# Designing a minibinder for a Roadblock/LAMTOR2 domain protein

The surface this binder covers is a mostly helical patch on a Roadblock/LAMTOR2 domain-containing protein from Nitrososphaerota. Aromatic and methionine side chains lie there among polar and charged ones. All structures and binding effects described here are computed, and experiments would be needed to confirm them.

Target, possibly one domain of the full protein: MEIITQQMAQRVKQADPYNQILHLDSTIRFVGRIKDRKLITFARKVSAAPLLDEELSNMVHYQASVKASWDEMFNEKLGKTNWMITSKEKVKLVTLFLDDGLLILSTEPDSEHDEIIQKIKNLNVKL

Starting binder, 64 residues: MTKKEFEERLEAVLEEAGLSERDARDARVLLQFILRIYKDPEKIERNFEALIAKVELMGRVARQ

The binder's helix 2 runs along target E55, M59, Y62, Q63, V66 and W70 and reaches R37 in a target loop. Its helix 3 meets target W70 and M73. Each variant makes two replacements in the binder and is compared with the working design, the best one so far.

## R22Y and F33L

What happens with tyrosine at 22 and leucine at 33, both in helix 2?

Result: R22Y with F33L is expected to reduce affinity. In the starting binder, R22 sits near the like charge of target R37, and F33 rests against target M59 and Y62. The variant cannot be placed reliably, so its contacts offer no explanation. The working design is unchanged.

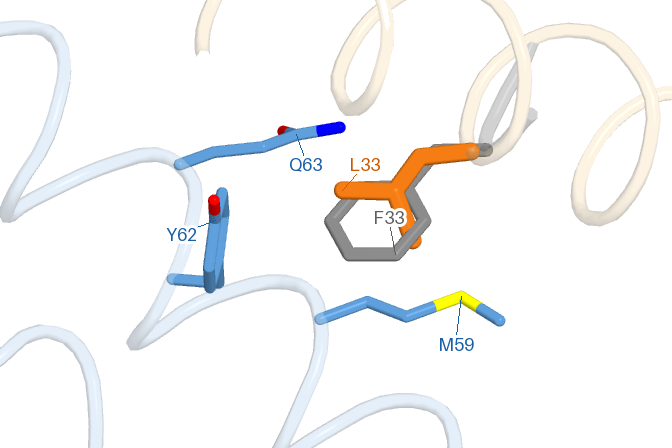
F33L near target M59, Y62 and Q63, with the old side chain gray, the new one orange and target residues blue. These views use one predicted model apiece and draw its polar contacts as dashes; some don't hold up in repeat predictions, and the text doesn't count them.

## R22Q and F33H

How do glutamine and histidine fare at the same positions?

Result: R22Q with F33H is expected to enhance affinity. Neutral Q22 only grazes target R37 and Y62, but it removes a likely repulsion. H33 keeps a ring against target M59 and Y62 and adds a hydrogen bond to Q63, which phenylalanine cannot make. Either change could help, and both enter the working design.

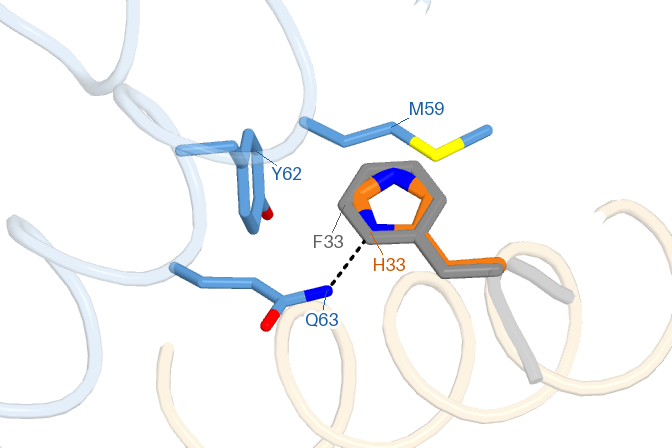
F33H beside target M59, Y62 and Q63.

## F48L and M58L

What do two leucines in helix 3 do?

Result: The model expects F48L with M58L to enhance affinity. Position 48 has no lasting target contact before or after. L58 lies against target W70 and M73, as M58 did. The contacts do not explain the gain, though the less flexible leucine may fit this nonpolar spot better. Both replacements are carried forward.

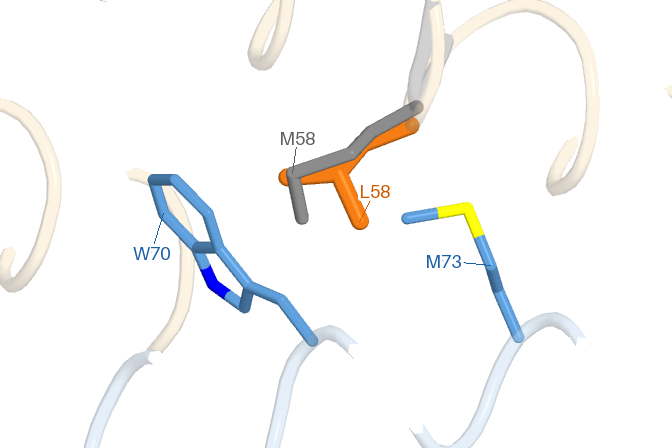
M58L beside target W70 and M73.

## A27R and I37V

What follows from a longer side chain at 27 and a shorter one at 37?

Result: A27R with I37V is expected to reduce affinity greatly. In the working design, binder A27 touches target W70 and binder I37 touches M59. No trustworthy pose emerges for the variant. Arginine may crowd the tryptophan, but that remains an inference. Neither replacement is kept.

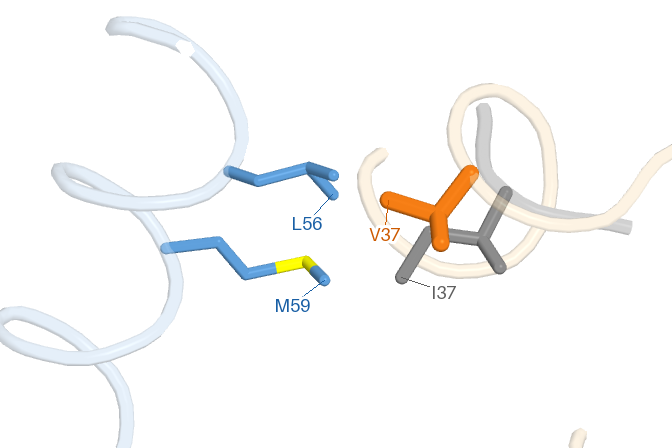
I37V near target L56 and M59.

## R36T and L58Q

How does the binder respond to neutral polar residues at 36 and 58?

Result: Together, R36T and L58Q are expected to reduce affinity. T36 still touches target M59 but loses arginine's packing and salt bridge with E55. Q58 still meets target W70 and M73. However, binder A27, L30 and L51 lose their packing on W70, while D23 gains some. A polar amide may unsettle this nonpolar cluster. The variant is dropped.

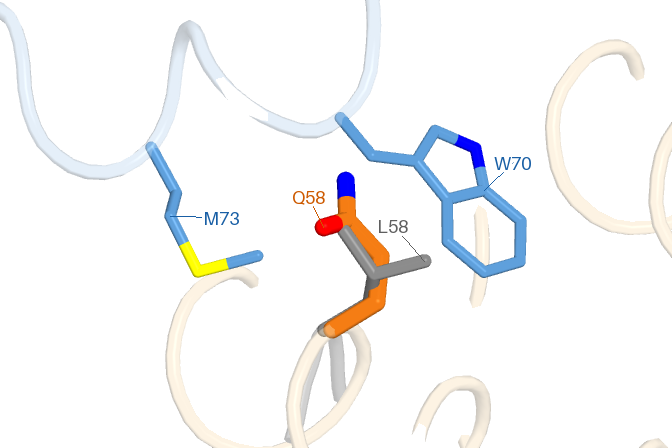
L58Q beside target W70 and M73.

## D26I and I37M

What if helix 2 carries isoleucine at 26 and methionine at 37?

Result: A large reduction in affinity is expected from D26I with I37M. Binder D26 forms a salt bridge with target R37, hydrogen-bonds to Y62, and lies against Y62, V66 and W70. Isoleucine can make neither polar bond, a plausible cause. The variant's placement is too uncertain to show whether M37 keeps the contact of I37 with target M59. The working design stands.

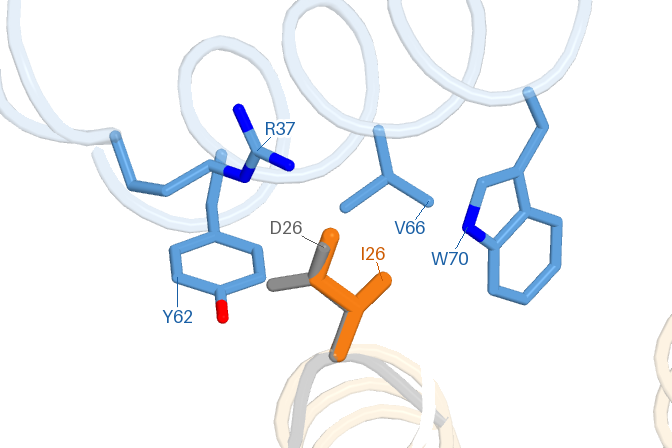
D26I among target R37, Y62, V66 and W70, with the variant laid onto the earlier design's pose.

## R25I and R36Y

What comes of exchanging two arginines in helix 2 for isoleucine and tyrosine?

Result: R25I with R36Y is expected to enhance affinity. Position 25 only brushes target Y62, before and after. Y36 gives up the salt bridge to target E55 but still lies against E55 and M59. A broad ring may cover that surface well enough to outweigh an exposed ion pair, although I25 could also contribute. Both join the working design.

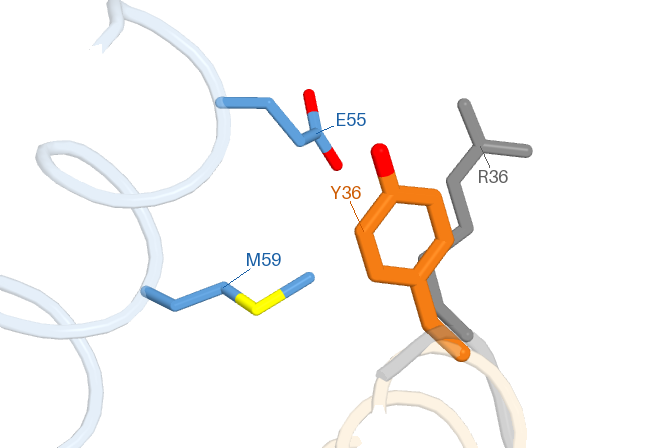
R36Y beside target E55 and M59.

## A27S and L58R

How do serine at 27 and arginine at 58 affect the interface?

Result: A27S with L58R is expected to reduce affinity sharply. S27 makes only faint contact with target W70, where alanine packed. R58 reaches W70 but loses leucine's contact with M73. Binder D26, L30 and L51 also stop packing on W70, though D23 starts to. Added polarity probably disrupts the nonpolar shell around the ring. Both replacements are discarded.

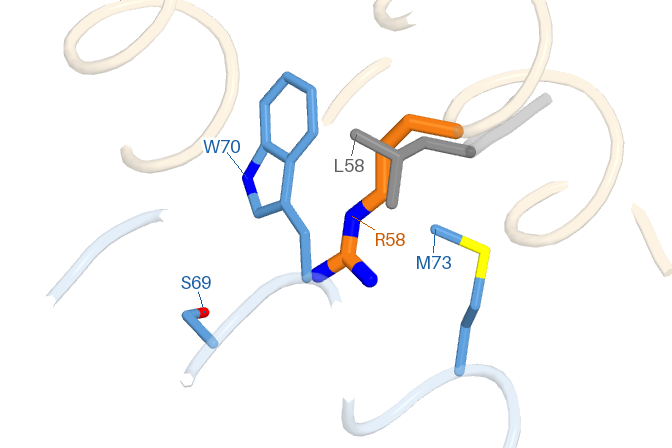
L58R near target S69, W70 and M73.

## D23N and L58M

What is the effect of an amide at 23 and a return to methionine at 58?

Result: The pair D23N and L58M is expected to reduce affinity. N23 keeps the hydrogen bond to target W70, and M58 touches W70 and M73 just as leucine does, so the contacts leave the loss unexplained. It fits a preference for leucine at 58, but a neutral residue at 23 may also be a weaker hydrogen-bond acceptor. D23 and L58 stay.

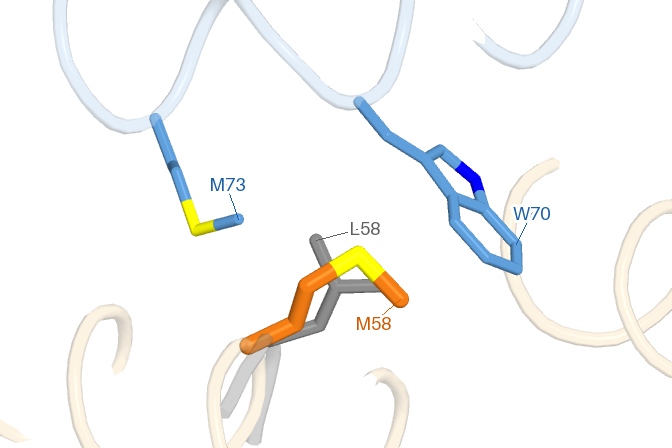
L58M beside target W70 and M73.

## Q22D and I25L

What do aspartate at 22 and leucine at 25 bring?

Result: Q22D with I25L is expected to reduce affinity substantially. In the working design, Q22 now rests against target R37. The shorter D22 makes no lasting target contact, despite a charge opposite to that of R37. L25 skims target Y62 as isoleucine did, while binder D26 loses its packing there. Reach may matter at 22, and an acid close to binder D23 and D26 may be unfavorable. The variant is set aside.

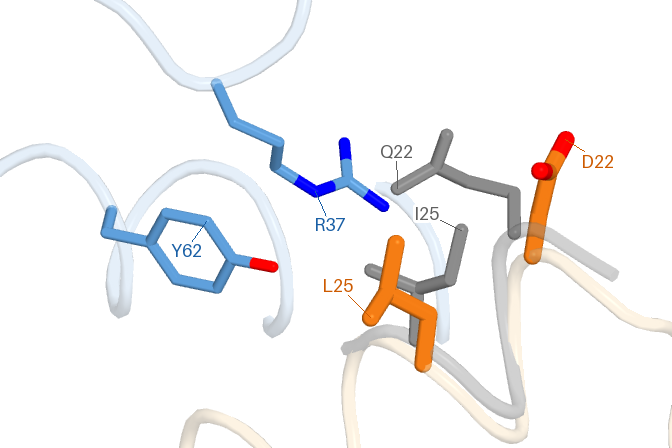
Q22D and I25L near target R37 and Y62.

## H33F and Y36R

What happens when positions 33 and 36 return to their starting residues?

Result: Making H33F and Y36R is expected to reduce affinity. F33 lies against target M59, Y62 and Q63 but lacks the hydrogen bond to Q63, and binder L30 loses its Q63 contact. R36 keeps touching M59 and restores the salt bridge to E55, yet this does not rescue the pair. H33 and Y36 remain.

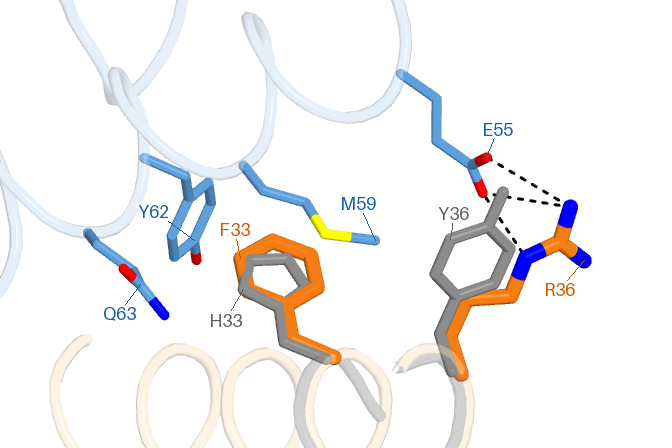
H33F and Y36R beside target E55, M59, Y62 and Q63.

## L30T and H33L

How does the middle of helix 2 respond to threonine at 30 and leucine at 33?

Result: L30T with H33L is expected to reduce affinity markedly. Binder L30 spans target Q63 and W70, while H33 contacts M59, Y62 and Q63. The variant has no dependable pose. Threonine offers less nonpolar surface, and leucine has neither a ring nor a hydrogen-bonding group. Both variants with L33 lack a reliable pose, suggesting that a ring matters here. Neither replacement is adopted.

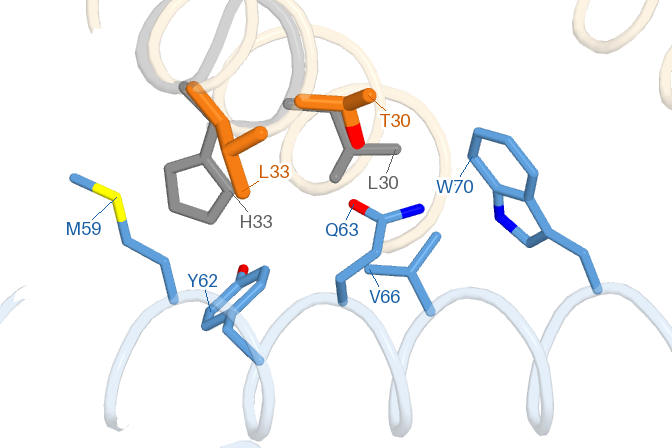
H33L and L30T near target M59, Y62, Q63, V66 and W70.

## A27F and I37V

What does phenylalanine at 27 do alongside valine at 37?

Result: Reduced affinity is expected for A27F with I37V. F27 and V37 retain the contacts with target W70 and M59, respectively. However, binder D23 loses its hydrogen bond to W70, and D26 and L51 lose their packing on it. The bulky ring may push these neighbors away, though valine could share responsibility. The working design is retained.

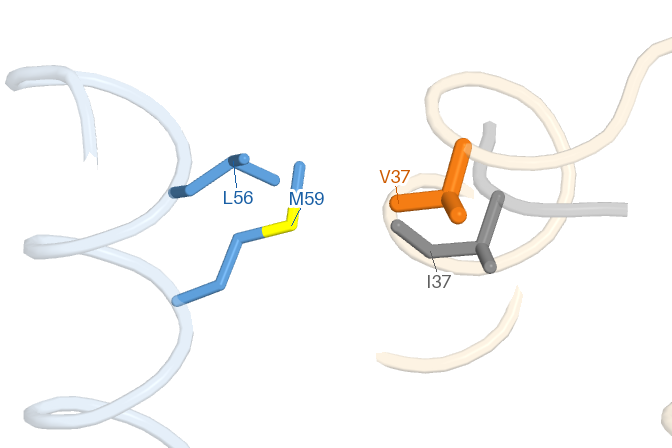
I37V near target L56 and M59.

## D23I and I37Y

What follows from isoleucine at 23 and tyrosine at 37?

Result: D23I with I37Y is expected to reduce affinity greatly. I23 touches target W70 but cannot accept the hydrogen bond that aspartate does. Y37 loses isoleucine's contact with M59 and finds no stable substitute, and binder D26 stops packing on Y62. Both ends of the helix 2 contact strip appear weakened. Neither change is carried forward.

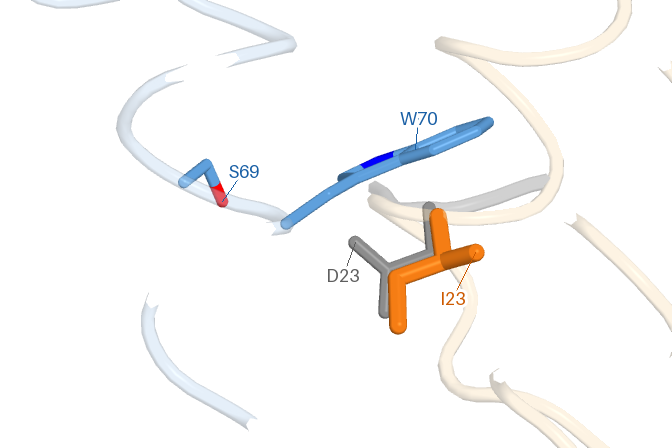
D23I near target S69 and W70.

## L30M and L58N

How do methionine and asparagine compare with the leucines at 30 and 58?

Result: A steep reduction in affinity is expected with L30M and L58N. M30 keeps only target Q63 and N58 only M73, so both lose W70. Binder D26, A27 and L51 lose their packing on it too. The two leucines probably help seat the tryptophan between the helices, and both stay in the working design.

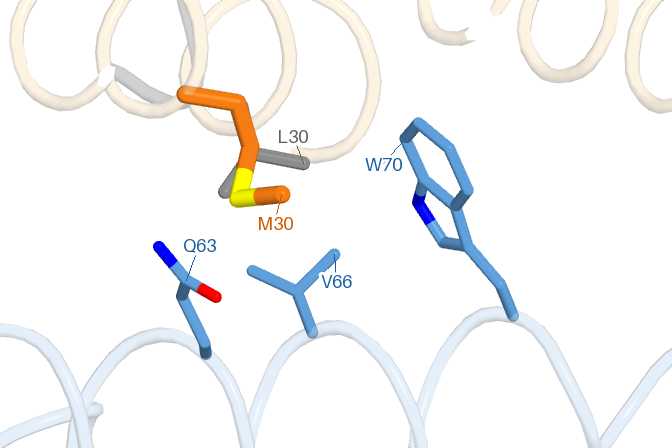
L30M near target Q63, V66 and W70.

## V29I and Y36K

What do isoleucine at 29 and lysine at 36 change?

Result: V29I with Y36K is expected to reduce affinity. I29 rests on target Y62 as valine does. K36 keeps tyrosine's contacts with E55 and M59 and adds a salt bridge to E55, so lost contacts do not explain the outcome. As with arginine, the ion pair may be worth less than the ring, although the larger I29 could also fit poorly. The variant is not kept.

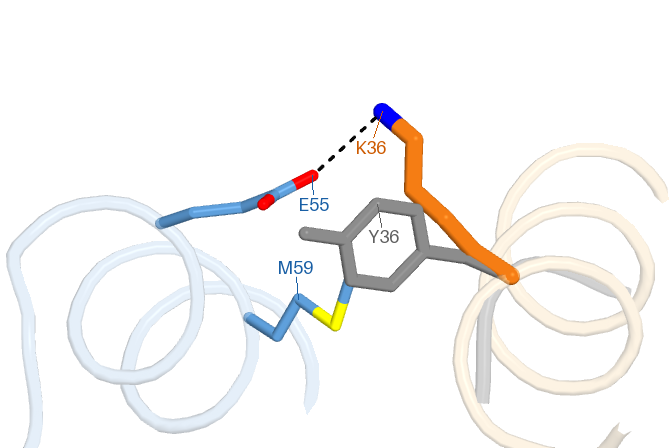
Y36K beside target E55 and M59.

## The overall best design

The best design carries R22Q, R25I, F33H, R36Y, F48L and M58L. Its predicted affinity is far better than that of the starting binder, and its interface is modelled with confidence.

Final binder: MTKKEFEERLEAVLEEAGLSEQDAIDARVLLQHILYIYKDPEKIERNLEALIAKVELLGRVARQ

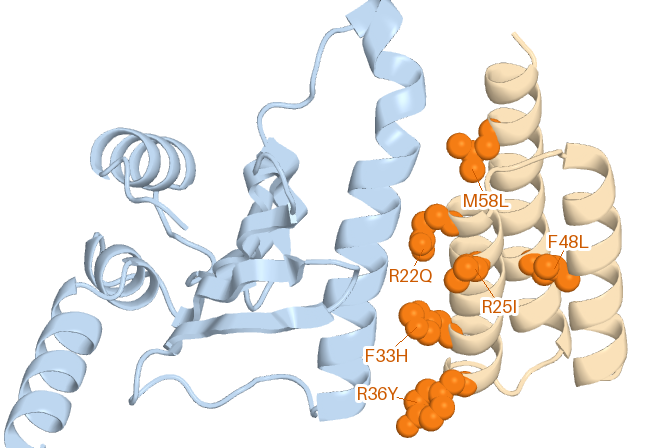
The whole final complex, with the target pale blue, the binder pale orange and side chains that differ from the start as orange spheres.

## What this target wants from a binder

Because replacements came in pairs, preferences at single positions are inferences. The predictions favor a close, largely nonpolar shell around target W70 and M73. It comprises a small alanine at binder 27 and leucines at 30, 51 and 58, supported by K54, L57 and V61. Beside it, they favor aspartate at 23 to hydrogen-bond with W70, aspartate at 26 to engage target R37 and Y62, and a neutral glutamine at 22 that reaches R37.

Further along helix 2, the favored residues are valine at 29 against target Y62, histidine at 33 for ring packing and a hydrogen bond to Q63, tyrosine at 36 over E55 and M59, and isoleucine at 37 against M59.

The predictions argue against polar or charged residues at 58, bulk or polarity at 27, leucine at 33, and replacing L30, I37, D23 or D26. They also give no reason to add charge at 22 or 36 simply because the target has an opposite charge nearby.